Client: The target is a MoaD/ThiS family protein from Bacteroidota.

Target sequence: MKIQLFASLKDFFGKELDIDQSISSVESLRQFLETQNPQSASLLKSCRFAVKDEFVANDYLLTDHDIISVIPPSSGG

Starting nanobody, numbered sequentially: QVQLVESGGGLVQAEGSLRLSCLVSGDVDEDAGMGWYRQAPGKQREFVARIGFFGEIEYADSVRGRFTISKDNSKKTLYLQMGSLQPEDTAVYYCRLFDSEIYWGQGTQVTVSS

Consultant: All structures and binding outcomes here are computed predictions, and none has been measured.

Client: What does F53Y, in the binder's CDR2 loop, do in the first round?

Consultant: It gives a predicted gain and becomes the working design. Phe53 lies against Gln4, on a strand of the target, and Tyr53 does the same. Tyrosine keeps the aromatic ring and adds a hydroxyl, which may suit this polar surface, but no new contact appears to explain the gain.

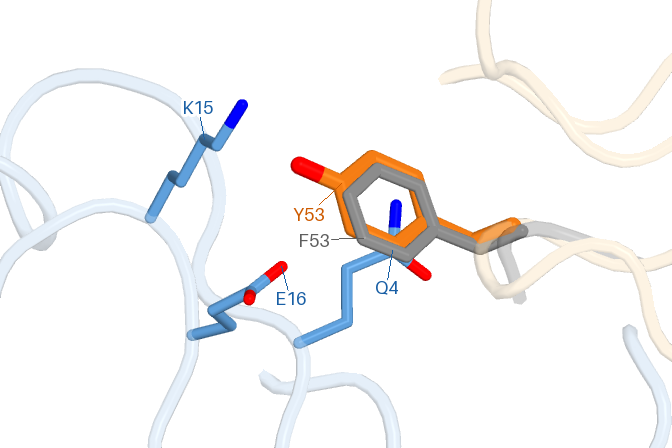
F53Y near target Gln4, Lys15 and Glu16, with the old side chain gray, the new one orange and target residues blue. Only one of the repeated predictions is pictured each time, with dashes for its possible hydrogen bonds; some don't hold up in repeat predictions, and the text doesn't count them.

Client: And Y53E at the same position?

Consultant: The predicted loss is large, so Tyr53 stays. Glu53 still meets the target's Gln4 and adds a hydrogen bond to its Ser69, but sits close to the like charge of target Asp53. Binder Phe98 also loses target Phe6. Repulsion and the missing ring probably outweigh the new bond.

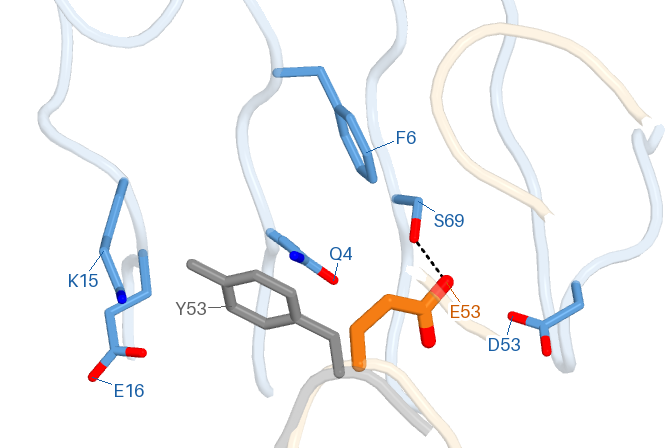
Y53E with target Gln4, Phe6, Lys15, Glu16, Asp53 and Ser69.

Client: How does F98A, in CDR3, fare?

Consultant: It brings a large predicted loss and is dropped. Phe98 nestles among the target's Phe6, Ala50, Asp53, Phe55 and Ile71, a mostly hydrophobic patch. With alanine, the binder cannot be placed reliably on the target. A methyl group presumably covers too little of the surface that the ring buries.

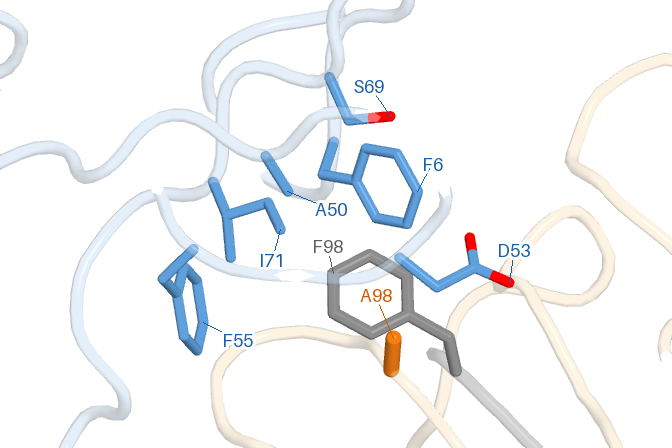
F98A with target Phe6, Ala50, Asp53, Phe55, Ser69 and Ile71.

Client: What about E56D, in CDR2?

Consultant: Again a large predicted loss, and Glu56 remains. Glutamate rests against target Ile67, whereas aspartate, one methylene shorter, only grazes it. Binder Phe54 also loses target Ile3. New contacts, from binder Tyr53 to target Phe6 and Lys15 and a salt bridge from binder Asp31 to that lysine, do not compensate. Since the charge is unchanged, reach seems to matter.

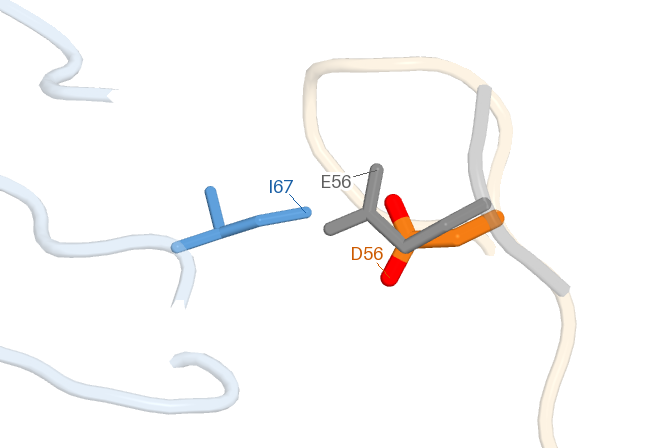
E56D beside target Ile67.

Client: Further along CDR2, what comes of E58Y?

Consultant: A predicted loss, so it is set aside. Glu58 lies along Lys52, in a target loop, and forms a salt bridge with it. Tyr58 makes no lasting contact with the target. A neutral ring appears to be a poor substitute for an acid beside this lysine.

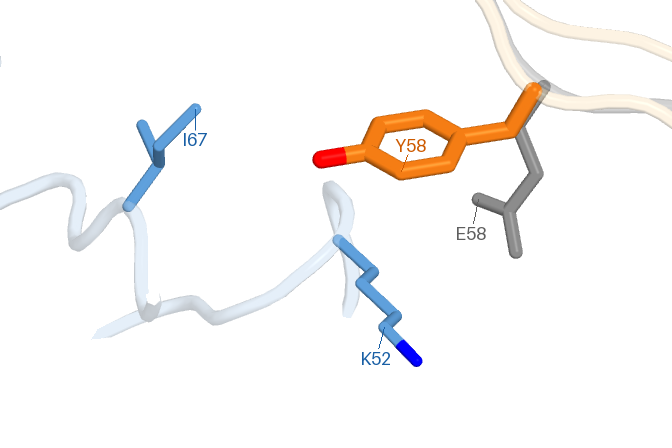
E58Y with target Lys52 and Ile67.

Client: And the larger ring of E58W?

Consultant: Here the predicted loss is large, and Glu58 is kept. Trp58 does lean on target Lys52, but cannot form the salt bridge. Contact alone is evidently not enough, though the contacts do not show why tryptophan fares worse than tyrosine.

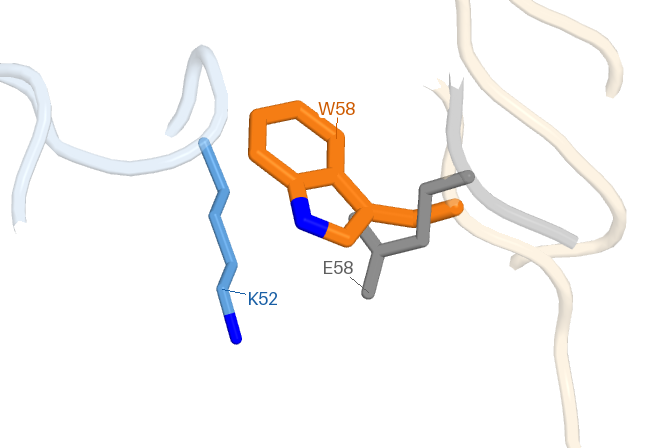
E58W beside target Lys52.

Client: What happens with E58D?

Consultant: The prediction is essentially unchanged, and the working design retains Glu58. Asp58 only brushes target Lys52 and has no salt bridge, so that bond itself looks dispensable. Taken with the aromatic replacements, this suggests that negative charge near the lysine, modest size, or both are what count.

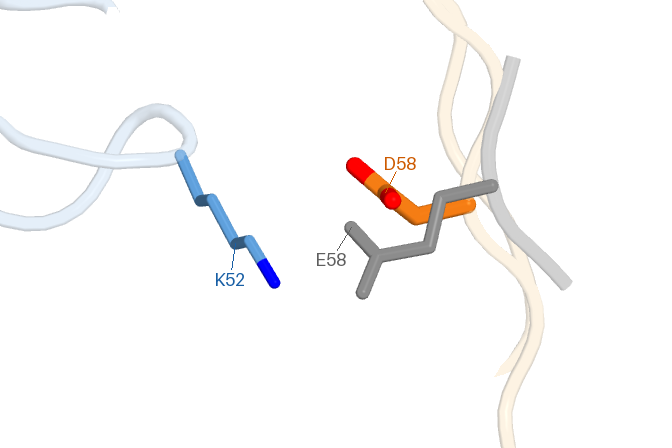
E58D beside target Lys52.

Client: Back in CDR3, what does F98G do?

Consultant: It causes a large predicted loss and is discarded. As with alanine, no dependable binding arrangement emerges. Glycine leaves no side chain to fill the patch around target Ala50, Phe55 and Ile71, and it may also loosen the loop.

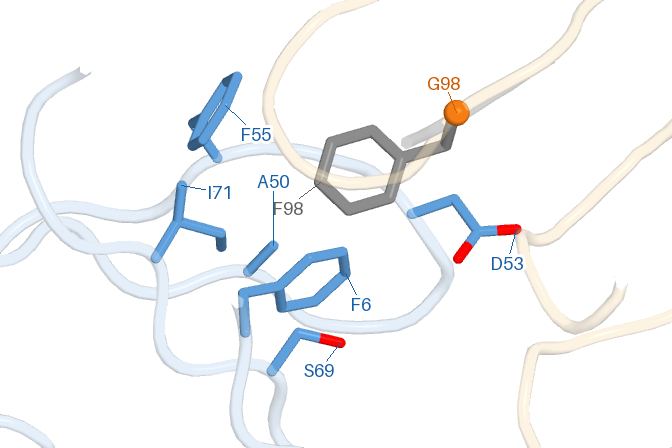
F98G laid onto the earlier design's pose, with target Phe6, Ala50, Asp53, Phe55, Ser69 and Ile71.

Client: How about a branched side chain, with F98V?

Consultant: That is also a large predicted loss, leaving Phe98 in place. Of the ring's partners on the target, Val98 keeps only Asp53. Binder Asp99 and Ser100 pick up target Phe6 and Ser74 respectively, while binder Phe54 loses target Ile3 and binder Glu56 loses target Ile67. Valine seems too short for the hydrophobic patch, and the effects spread to CDR2.

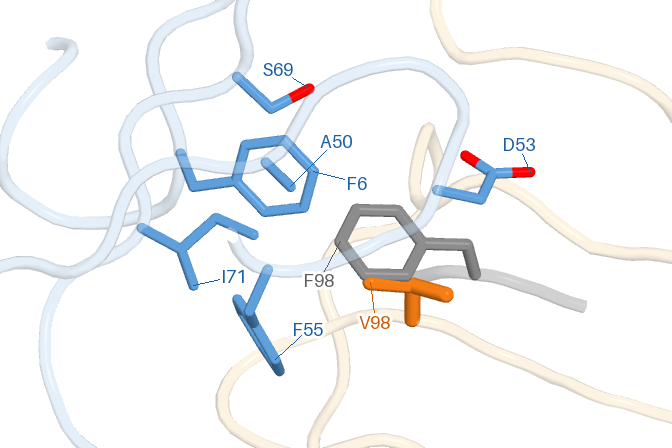
F98V with target Phe6, Ala50, Asp53, Phe55, Ser69 and Ile71.

Client: And F98L?

Consultant: The result is a predicted loss, milder than with the smaller residues, and Phe98 stays. Leu98 holds target Asp53, Phe55 and Ile71 but misses Phe6 and Ala50. In CDR1, binder Asp29 gains contact with target Phe6 and a hydrogen bond to the backbone of target Ala7, and binder Asp31 gains a salt bridge to target Lys10. Meanwhile binder Arg50, Phe54 and Glu56 slip off target Lys52, Ile3 and Ile67 respectively. The series suggests that hydrophobic bulk helps, with the flat ring fitting best.

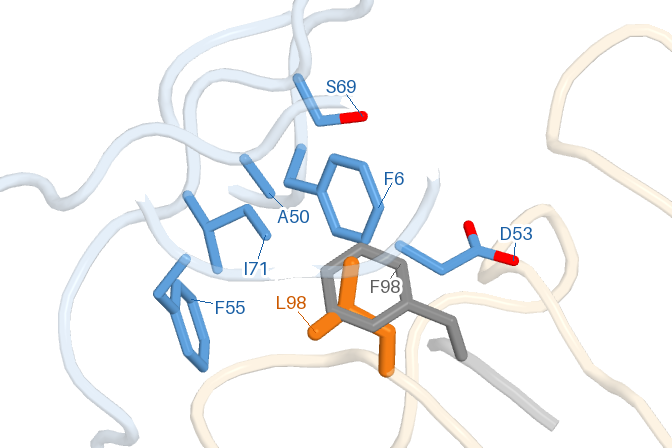
F98L with target Phe6, Ala50, Asp53, Phe55, Ser69 and Ile71.

Client: What does S100G, also in CDR3, do?

Consultant: It yields a predicted gain and joins Tyr53 in the working design. Ser100 has a backbone hydrogen bond to target Arg48, while Gly100 only skims the target's Phe6, Arg48, Phe55 and Ile71. Binder Phe98 loses target Phe6, but binder Tyr53 now lies against target Glu16 and hydrogen-bonds to it. Glycine's small size and flexible backbone may let the binder settle in a way that benefits CDR2.

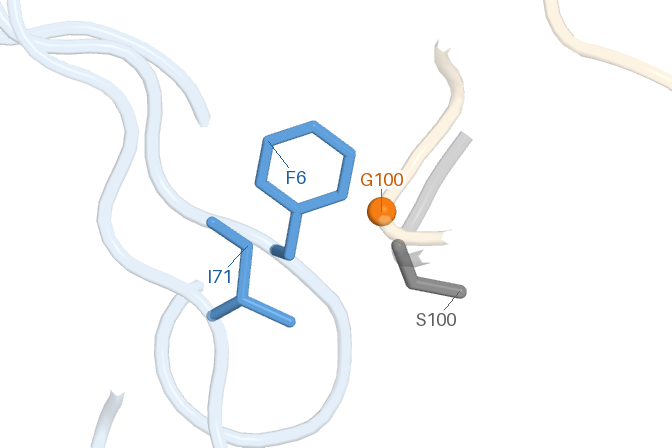
S100G with target Phe6 and Ile71.

Client: On that background, how does E56V fare?

Consultant: It produces a large predicted loss, so Glu56 is retained. Although valine is hydrophobic, it scarcely reaches target Ile67, which glutamate contacts well. Binder Tyr53 also loses both its contact and its hydrogen bond with target Glu16. Aspartate and valine are both shorter than glutamate, which points to length as the shared problem.

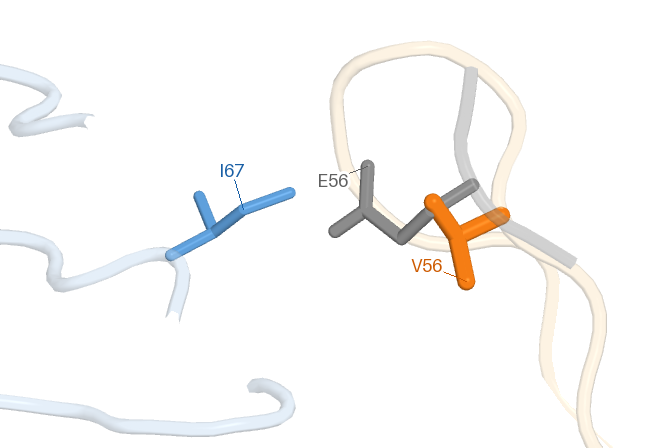
E56V beside target Ile67.

Client: What about G52R, in CDR2?

Consultant: A large loss is predicted, and Gly52 stays. The glycine sits in faint contact with target Asp53, and with arginine the complex has no trustworthy predicted arrangement. An acid nearby might seem a good partner, but there may be no room for so long a side chain, or the loop may need glycine's backbone freedom.

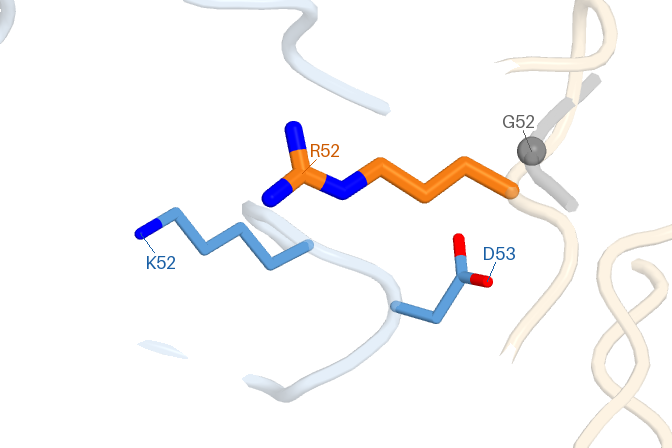
G52R with target Lys52 and Asp53.

Client: And R96N, at the base of CDR3?

Consultant: This round ends in a large predicted loss, so Arg96 is kept. Arginine forms a salt bridge with target Glu54 and a hydrogen bond to the backbone of target Asp53. Asn96 keeps no stable target contact, and binder Phe98 regaining target Phe6 does not make up for it. This acidic loop probably calls for both arginine's reach and its positive charge.

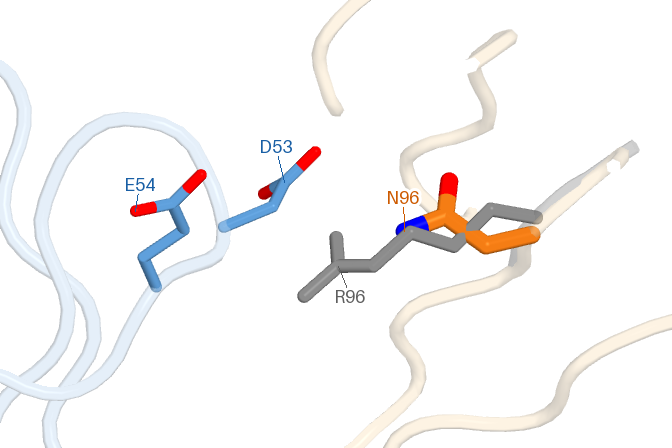
R96N with target Asp53 and Glu54.

Client: What is the effect of F54L, in CDR2?

Consultant: It carries a large predicted loss and is not adopted. In the working design, binder Phe54 spreads across the target's Lys2, Ile3, Gln4, Glu16 and Ile67. Leu54 reaches only Lys2 and Ile67, and neighboring Tyr53 loses its hold on target Glu16, hydrogen bond included. A broad ring likely covers these strands better and helps position its neighbor.

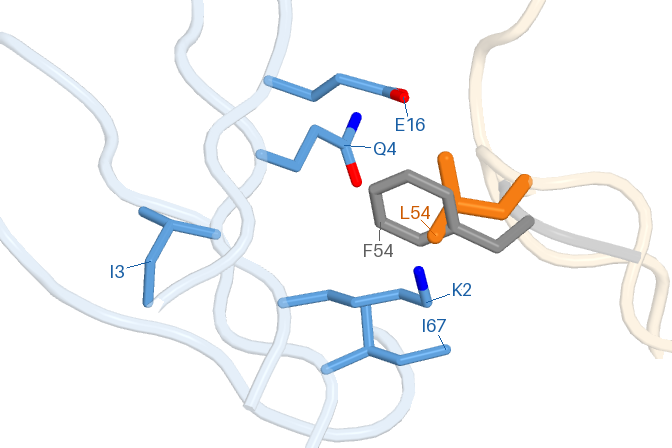
F54L with target Lys2, Ile3, Gln4, Glu16 and Ile67.

Client: How does G100V turn out?

Consultant: As a large predicted loss, which leaves Gly100 in the working design. Val100 presses against target Phe6, where glycine makes only glancing contact, and binder Phe98 regains Phe6 too. The added contacts do not explain the loss. Since glycine also outperforms serine, my inference is that this position favors minimal bulk or a flexible backbone.

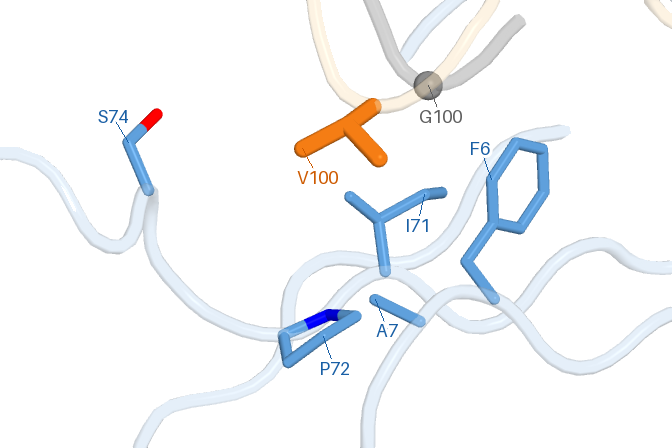
G100V with target Phe6, Ala7, Ile71, Pro72 and Ser74.

Client: What does I51R, in CDR2, change?

Consultant: It comes out about even in the predictions, and Ile51 is retained. Isoleucine has only marginal contact with target Asp53, and Arg51 finds no consistent partner. This side chain probably contributes little to the interface, so the added charge has nothing to pair with.

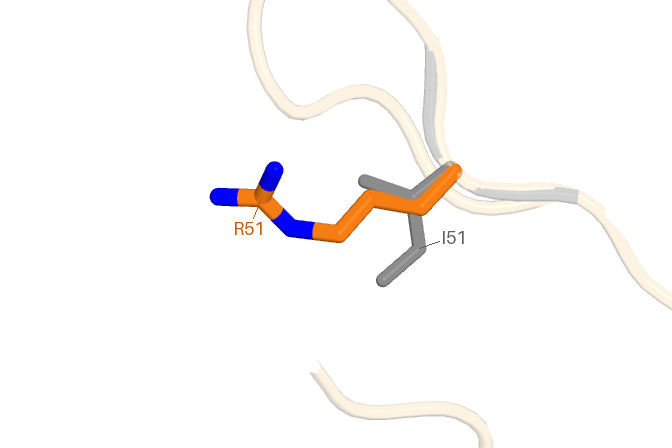
I51R, with no target residue close enough to be drawn.

Client: Which design is best overall?

Consultant: The one carrying F53Y+S100G. It shows a large predicted gain over the starting nanobody, and its interface is modelled with confidence.

Final sequence: QVQLVESGGGLVQAEGSLRLSCLVSGDVDEDAGMGWYRQAPGKQREFVARIGYFGEIEYADSVRGRFTISKDNSKKTLYLQMGSLQPEDTAVYYCRLFDGEIYWGQGTQVTVSS

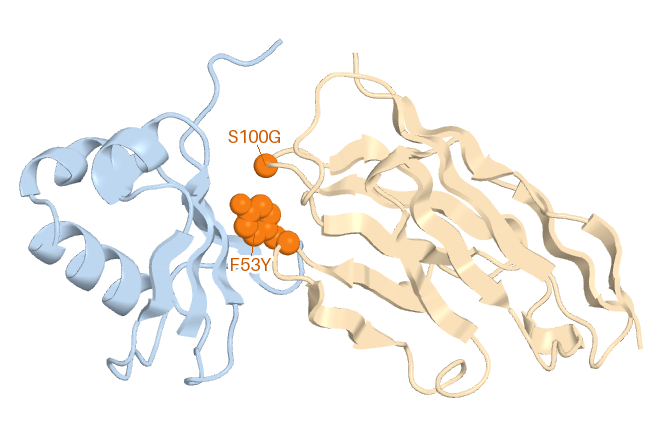
The whole final complex, with the target pale blue, the binder pale orange and side chains that differ from the start as orange spheres.

Client: So what does this target want from a binder?

Consultant: The predictions favor aromatic rings on the target's strands. Binder Phe98 fills the patch around target Ala50, Phe55 and Ile71, while binder Phe54 and Tyr53 cover the area around target Gln4 and Glu16, with the tyrosine hydrogen-bonding to Glu16. Beside them, binder position 56 seems to need glutamate's length to reach target Ile67.

At the target loop running from Lys52 to Glu54, they favor complementary charges: binder Arg96 for target Glu54, and an acid of either length at binder position 58 near target Lys52. Binder Arg50 forms a salt bridge with target Asp53, binder Tyr37 hydrogen-bonds to target Glu54 and binder Ile102 rests on target Phe55, although no round tests these residues.

Glycine is preferred at binder positions 52 and 100. The changes to avoid are smaller side chains at binder positions 54, 56, 96 and 98, glutamate at 53, aromatics at 58, and added bulk at either glycine, even when it brings extra contact.